# Fitting a minibinder to a Penicillium PAS domain

A surface that mixes oily side chains with charged ones asks two things of a binder. The nonpolar groups have to be covered, while their charged neighbours need either a suitable partner or continued access to water. This site on a PAS fold-3 domain from Penicillium posed that problem, with phenylalanine, methionine and leucine lying among arginines and an aspartate.

Target sequence: MLLTGVAFLNQNDESIMVNRRFRELMTCCSARSFDCWSKPIHPEDYDRVATAYLETSRSKHDLRIEFRTRSQISLWRVLMLAPLDDIDLHRLSLSGGGFSALLQTLPKRRRLSRCKPKPPEKRKGS

Starting minibinder, 91 residues: MSILDELIDEAKKFFAKEIKKSKLDVDSIEIYLGEDGDDLVLSALLLDKNGNPLGNIFYSIDKKEIIKSPSSSVLPRNAKKIRKYFKEDLQ

Computed backbone of the complex, before any changes:
Amino acid sequence: MLLTGVAFLNQNDESIMVNRRFRELMTCCSARSFDCWSKPIHPEDYDRVATAYLETSRSKHDLRIEFRTRSQISLWRVLMLAPLDDIDLHRLSLSGGGFSALLQTLPKRRRLSRCKPKPPEKRKGS
Amino acid sequence: MSILDELIDEAKKFFAKEIKKSKLDVDSIEIYLGEDGDDLVLSALLLDKNGNPLGNIFYSIDKKEIIKSPSSSVLPRNAKKIRKYFKEDLQ
Repeated sequence: MLLTGVAFLNQNDESIMVNRRFRELMTCCSARSFDCWSKPIHPEDYDRVATAYLETSRSKHDLRIEFRTRSQISLWRVLMLAPLDDIDLHRLSLSGGGFSALLQTLPKRRRLSRCKPKPPEKRKGS
Repeated sequence: MSILDELIDEAKKFFAKEIKKSKLDVDSIEIYLGEDGDDLVLSALLLDKNGNPLGNIFYSIDKKEIIKSPSSSVLPRNAKKIRKYFKEDLQ
């Protein structure tokens, strides 16, 4: 029984190894890059998640971030990243950096308490 | 403790049970991260005191269970050695 997506990523956001659940949660084509596995992220959350991901890459600190999916019934997920230490980077052939990642769908009862949908985006321009 | 260390710690509990059950004279194990089909696996290559392979045990991270018992020394696909433990460290 598989509830948690697991991935090992290089510094170029390419997934080196992933488990079956991670592939299912990302619903991506064969590409295993951040551009592919980040596509299910709700557009209103994308910049926040992408920014946090980049900061984790530069700072080498753990990250835990919650975000919504793109579907009309927005599911909440949590992404947890931890930088790999130098020994594990070497053993996994991840020169230049890399991460371990966990991805989970959050229980339904949490999505109503803290993360209300944003108001509709206002249009600008003509 | 890293996500990788947590996965290894969980897998080690299953490896220890399988080693006892096998009654193989294991001196050390080498832990590999790799793939078996669509599963991400941690495998323990069992070694005797002379460094000869006795077998390999696969723990599926996806299934959270042993999926191959120590009947073959074949490594999983794309295997990368990530840890080594001597029997003194397994107890």

At each step, a script introduced one or more mutations into the running best. All structures and effects came from comparing computed predictions, and none was measured.

## Strand 5 and the first helix

Step 1 was K80R, on binder strand 5, where the lysine rested against target L92. Set against the running best, the variant was judged equivalent in predicted binding. Arginine kept that contact, reached target M17 and hydrogen-bonded to the backbone of target L92. The extra contacts brought no clear benefit, and the mutation was not kept.

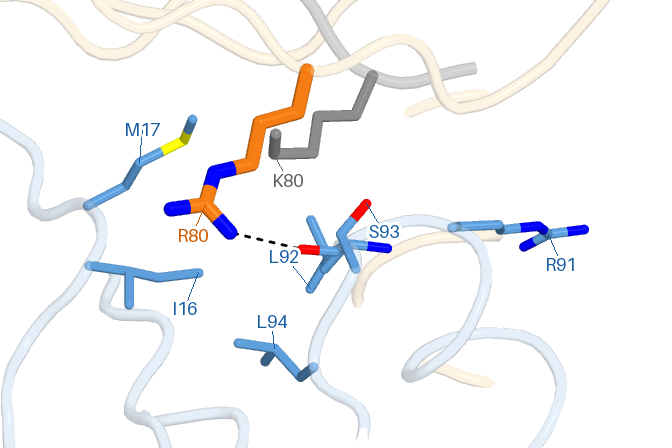
K80R near target M17, R91 and L92, with the old side chain in gray, the new one in orange and target residues in blue. Here and below, any dashes link polar atoms that lie close in one sampled model; some don't hold up in repeat predictions, and the text doesn't count them.

Step 2 paired E35K with K80L. Binder E35, on strand 1, only grazed target I16 and M17, while binder K80 lay against target L92. In the prediction, the pair seemed to hurt binding badly. No reliable bound arrangement emerged, so the charge reversal and the loss of the lysine both remained suspects.

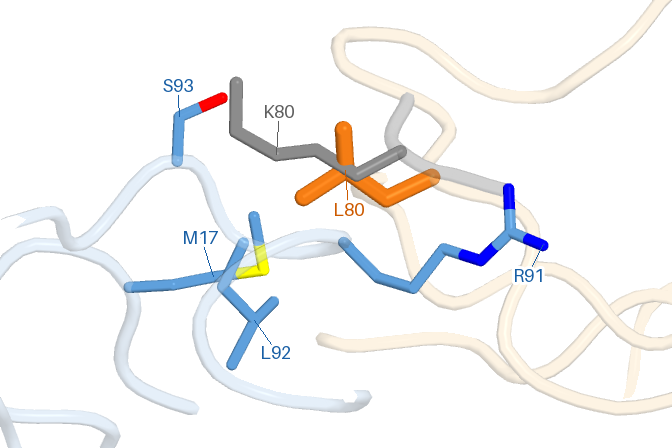
K80L with target M17, R91, L92 and S93.

Step 3 combined D62K with K80I, again replacing the lysine beside target L92. Binder D62, in a loop, touched target L2, N19 and R20, and hydrogen-bonded to N19 and the R20 backbone. Predicted binding after these mutations was far worse than that of the running best, and the binder could not be placed with confidence. Lysine cannot accept hydrogen bonds as aspartate does, and it might repel target R20, though K80I could also have contributed.

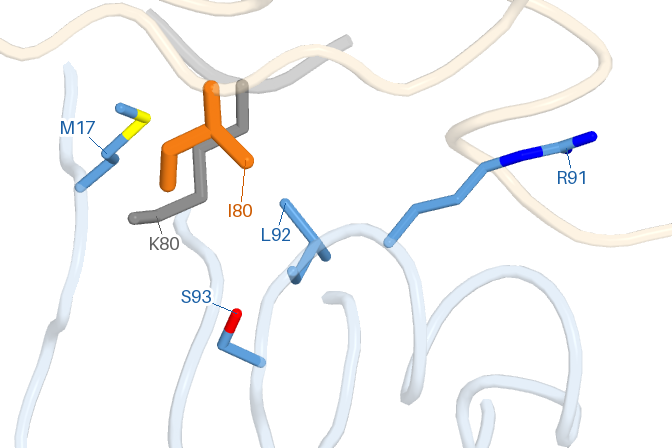
K80I with target M17, R91, L92 and S93.

Step 4 was L4W, in the binder's first helix, where leucine sat against target F8 and D88. The predicted outcome was a large loss of affinity. There was no trustworthy complex to inspect, but tryptophan's double ring may have been too bulky for the space.

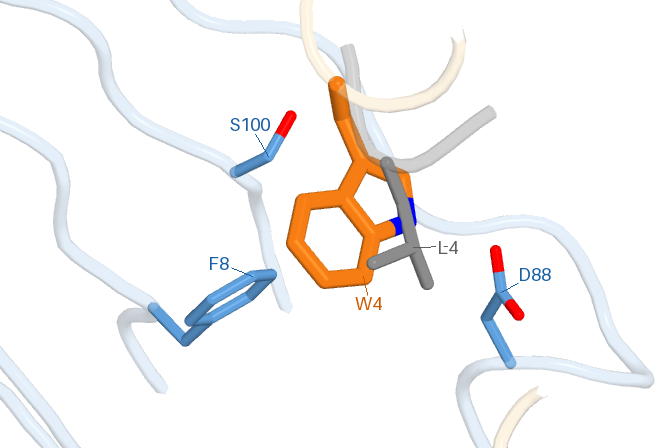
L4W beside target F8, D88 and S100.

Step 5 tried I82Y on strand 5. The isoleucine touched target L92, and its backbone hydrogen-bonded to target R91. Built from the running best, this variant was modelled as the weaker binder. Tyrosine kept the backbone bond, lay against target D88 and R91 instead of L92, and hydrogen-bonded to D88. Among other shifts, binder R83 lost its salt bridge to target D88. Making room for the ring may have cost more than its contacts returned.

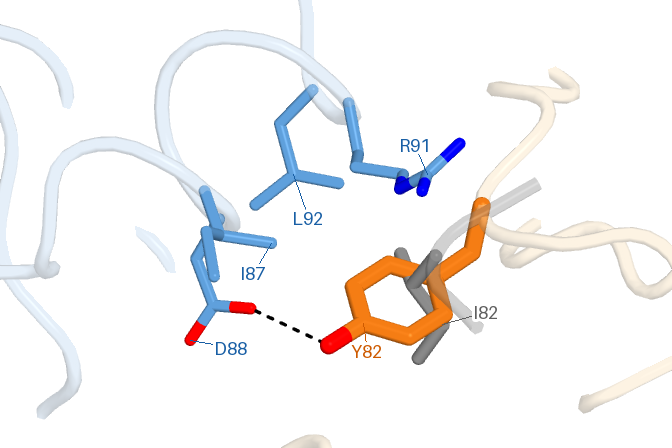
I82Y among target I87, D88, R91 and L92.

## Around the target's F8, M17 and R91

Step 6 brought L7Q, L33D and D38N. Binder L7 brushed target V6 and F8, binder L33 on strand 1 covered target F8 and M17, and the backbone of binder loop residue D38 bonded to target R23. Introduced together, these mutations were predicted to impair binding severely. The binder's placement became uncertain. A plausible cause was L33D, since pressing a carboxylate against nonpolar side chains strips away its water without replacing it, but that mutation was not tested alone.

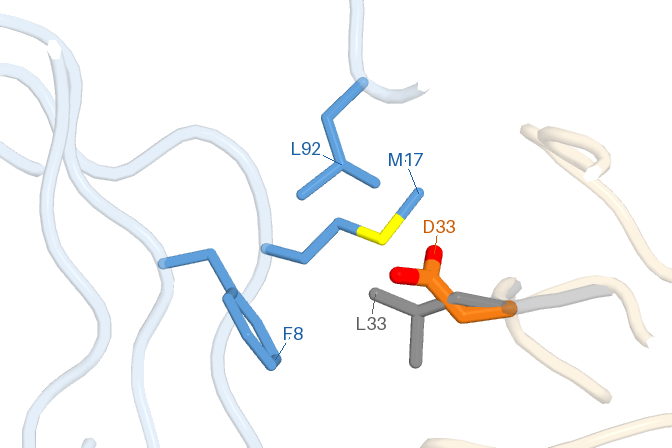
L33D near target F8, M17 and L92, with the variant overlaid on the earlier design's pose.

Step 7 was I82P, replacing the isoleucine that touched target L92 and bonded through its backbone to target R91. Compared with the running best, its predicted binding was judged better, and it became the new running best.

Proline itself made no lasting contact with the target. Elsewhere, binder S2 gained a hydrogen bond to target D88, binder L4 reached target R91, and binder E35 settled against target M17. The salt bridge from binder R83 to target D88 disappeared, as it had with tyrosine, so that loss could not explain the opposite outcomes. A compact residue here may have let the neighbours seat more comfortably.

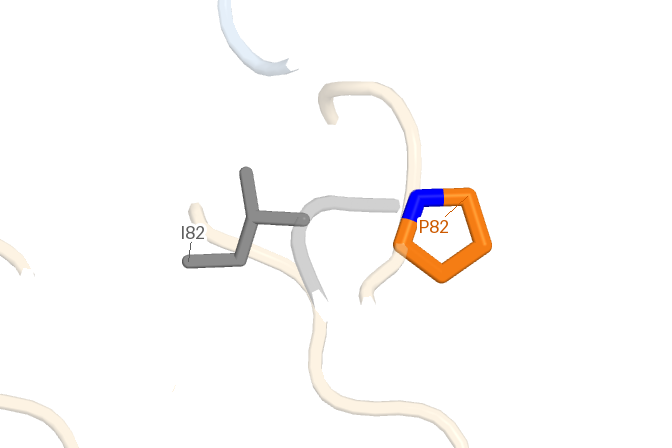
I82P, with the old binder overlaid on the new pose and no target residue near enough to draw.

Step 8 combined L4D, R83D and Y85Q. Binder L4 touched target F8, D88 and R91. On strand 5, binder R83 lay against the similarly charged target R91, which binder Y85 only skimmed. The trio seemed to hurt modelled binding greatly and left no dependable pose. Putting a charge beside target F8 was a likely cost, which would fit position 4 needing a leucine-like side chain, although the other mutations could have shared the blame.

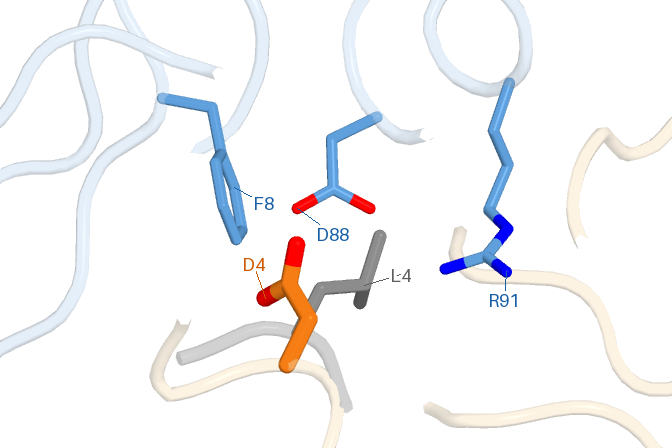
L4D near target F8, D88 and R91, with the variant overlaid on the earlier design's pose.

Step 9 joined L33M with P82V. The leucine covered target F8 and M17, while the proline had no regular partner. Computed binding afterward was on par with that of the running best, which stayed in place. Methionine covered the same two residues, and valine restored the backbone hydrogen bond to target R91, while binder K81 lost its own backbone bond to that arginine. These changes may have roughly cancelled.

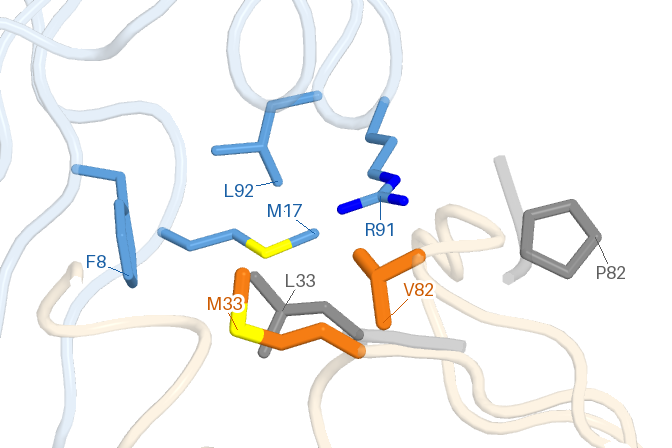
L33M and P82V with target F8, M17, R91 and L92.

Step 10 was E35V, at the strand 1 glutamate that now leaned on target M17. The prediction was a large drop in affinity. Valine hardly reached that methionine, while binder L40 regained a contact with target V18. Such modest shifts did not explain the size of the loss. Still, both variants that replaced this glutamate, here and in step 2, fared very poorly, suggesting that its length or negative charge mattered.

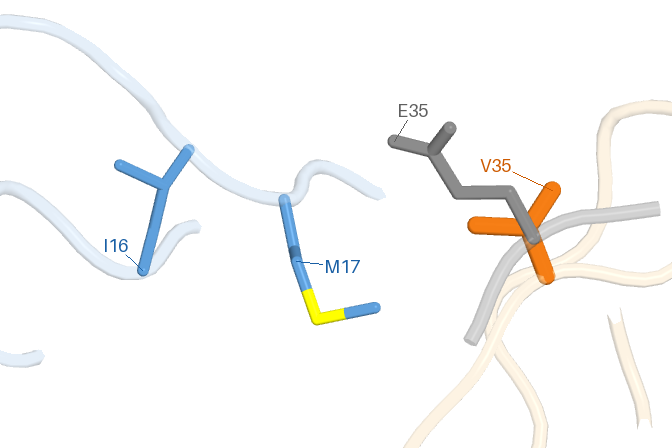
E35V beside target I16 and M17.

## Opposite the target's R20 and R91

Step 11 introduced I3L, K63D and P82V. Binder I3, in the first helix, touched target S100 and L102. Binder K63 held a positive charge in a loop near target R20, and binder P82 had no persistent contact. Made from the running best, the variant was predicted to be the stronger binder, and all three mutations were carried forward.

Leucine kept the isoleucine's partners, aspartate formed a salt bridge with target R20, and valine touched target R91 and bonded to it through the backbone. Turning repulsion into attraction at position 63 was an appealing explanation, especially as P82V had brought no evident gain in step 9. No variant isolated K63D, however.

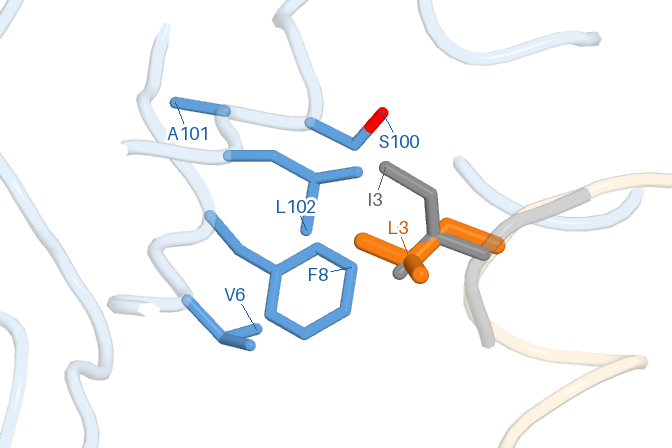
I3L among target V6, F8, S100, A101 and L102.

Step 12 was D39T, on binder strand 2, where aspartate formed a salt bridge with target R20. When introduced, it had no appreciable effect on predicted binding and was not kept. Threonine hydrogen-bonded to the same arginine, and binder D38 took up a salt bridge with it. The neighbouring acid probably compensated for the missing charge.

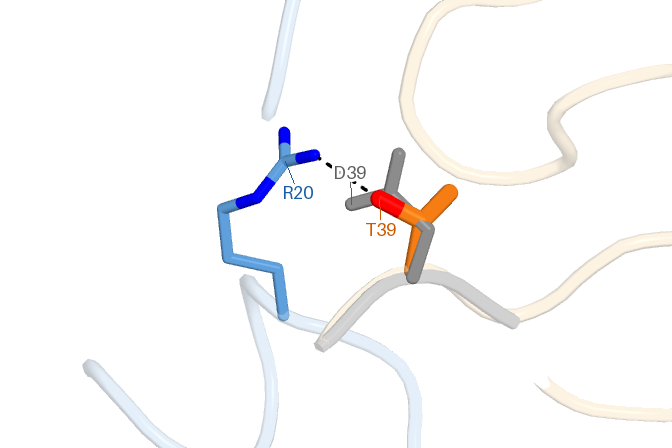
D39T beside target R20.

Step 13 made K80Y and R83E on strand 5. Binder K80 rested on target L92, and binder R83 sat close to the positive charge of target R91. Weighed against the running best, the variant was judged better in predicted binding and took its place. Tyrosine spanned target M17 and L92, while glutamate formed a salt bridge with target R91. Either broader nonpolar coverage or the new charge pairing could have helped, and this step alone could not separate them.

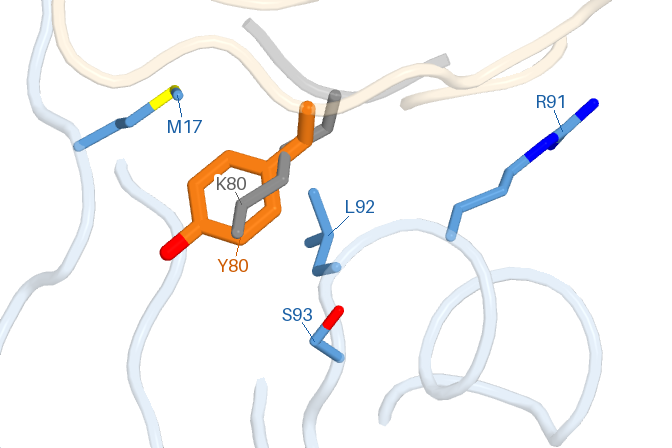
K80Y with target M17, R91, L92 and S93.

## The loop at position 38 and the binder's strands

Step 14 was D38Q, at the loop residue whose backbone hydrogen-bonded to target R23. The mutation seemed not to matter for predicted binding and was set aside. Glutamine preserved the backbone bond and added a side-chain bond to the same arginine, while binder L40 lost touch with target V18. Hydrogen bonds at a protein surface often add little because water competes for them, which may have applied here.

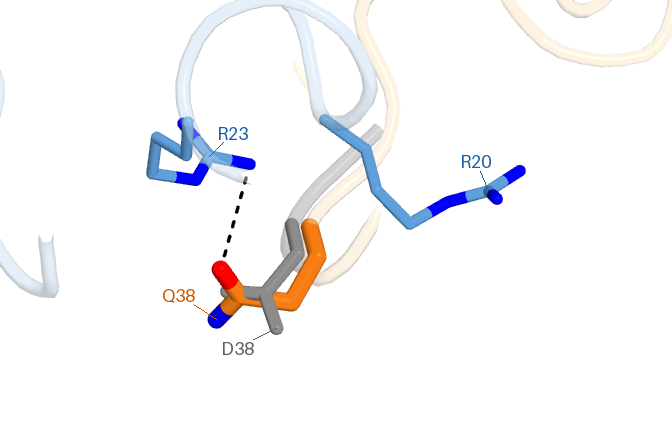
D38Q near target R20 and R23.

Step 15 paired L33M with D38E, changing the leucine over target F8 and M17 and the aspartate whose backbone held target R23. Binding after the pair was expected to match that of the running best, so neither was adopted. Both new residues kept the old contacts, and binder L4 additionally reached target R91 and L92. Each replacement apparently preserved the chemistry that its position needed.

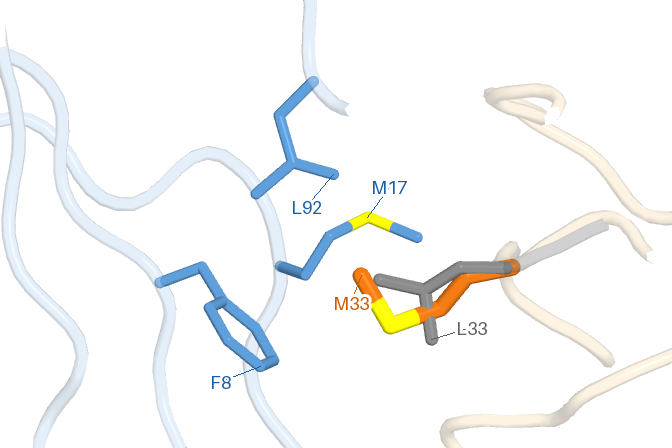
L33M with target F8, M17 and L92.

Step 16 tested L33M alone, at the same leucine against target F8 and M17. The predicted outcome was essentially unchanged affinity, and leucine stayed. Methionine again covered both residues, and binder L4 again reached target R91 and L92. Position 33 appeared to accept either of these medium-sized nonpolar side chains.

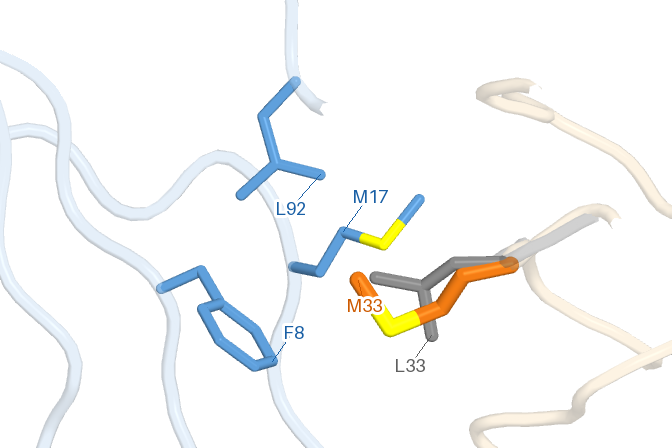
L33M beside target F8, M17 and L92.

Step 17 combined D38E with N56D. Binder D38 bonded through its backbone to target R23, whereas binder N56, on strand 3, had no stable contact with the target. Derived from the running best, the variant was modelled as neither stronger nor weaker and was not retained. The backbone bond persisted, and binder L40 slipped off target V18. The new aspartate found no partner, suggesting that extra negative charge did little without an arginine to pair with.

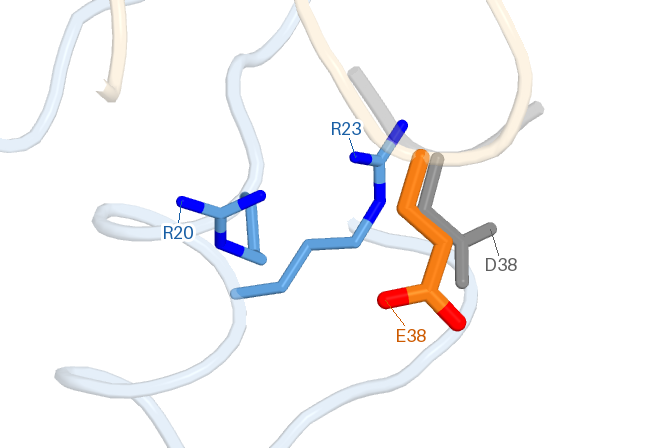
D38E near target R20 and R23.

Step 18 made D38E by itself, at the same backbone contact with target R23. Placed in this binder, it had no real effect on computed binding, and aspartate was kept. The bond survived once more. Because it came from the main chain, it was probably indifferent to a slightly longer side chain.

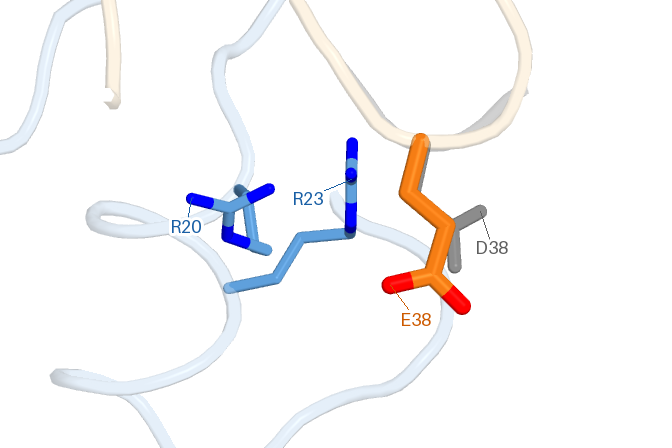
D38E with target R20 and R23.

Step 19 brought together L33M, D38E and Y80K. Binder L33 covered target F8 and M17, binder D38 bonded to target R23, and binder Y80 spanned target M17 and L92. Assessed against the running best, predicted binding was judged equivalent, and nothing was carried forward. All three replacements kept those contacts, with lysine presumably using its hydrocarbon stem. Since L33M and D38E had been neutral together, tyrosine appeared dispensable, pointing to R83E as the likelier source of the gain in step 13.

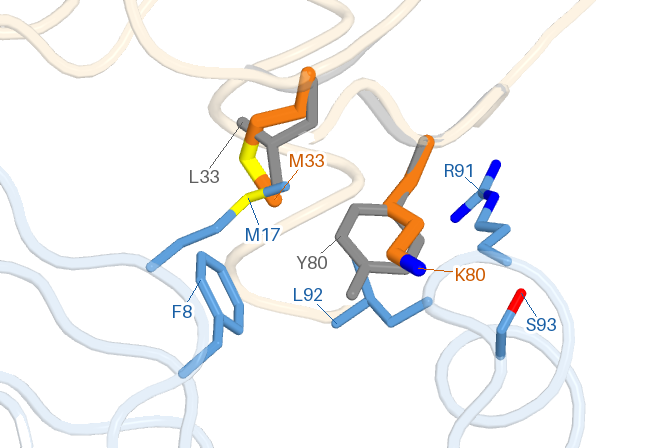
Y80K and L33M with target F8, M17, R91, L92 and S93.

## The interface as a whole

The best design overall came from step 13 and was predicted to bind far better than the start. It carried I3L, K63D, K80Y, I82V (by way of proline) and R83E, and its interface was modelled with confidence.

Final sequence: MSLLDELIDEAKKFFAKEIKKSKLDVDSIEIYLGEDGDDLVLSALLLDKNGNPLGNIFYSIDDKEIIKSPSSSVLPRNAYKVEKYFKEDLQ

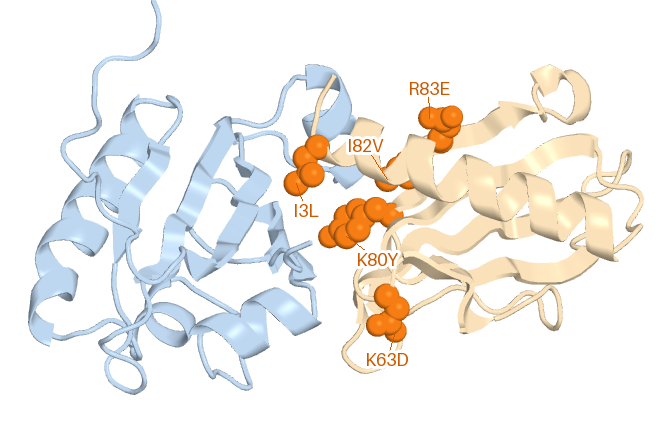
The whole final complex, with the target in pale blue, the binder in pale orange and side chains that differ from the start as orange spheres.

The predictions favored medium-sized nonpolar side chains over the target's F8 and M17: leucine at binder position 4, and leucine or methionine at 33. Binder L3 and L40 extended that packing, and either tyrosine or lysine at 80 could cover target L92. At binder position 82, compact proline or valine appeared preferable to tyrosine.

Around this core, the predictions favored acids placed directly opposite the target's arginines, with binder D63 facing target R20 and binder E83 facing target R91, though both arrived alongside other mutations. They also favored keeping binder E35, for reasons the contacts left unclear, and probably binder D62, with its hydrogen bonds to target N19 and the adjoining backbone. Binder position 38 accepted aspartate, glutamate or glutamine, and 39 accepted threonine.

The clearest things to avoid, by these predictions, were tryptophan at binder position 4, tyrosine at 82 and valine at 35. The combined mutations also argued, less directly, against placing a charge on the target's F8 patch or a positive side chain opposite its R20 or R91.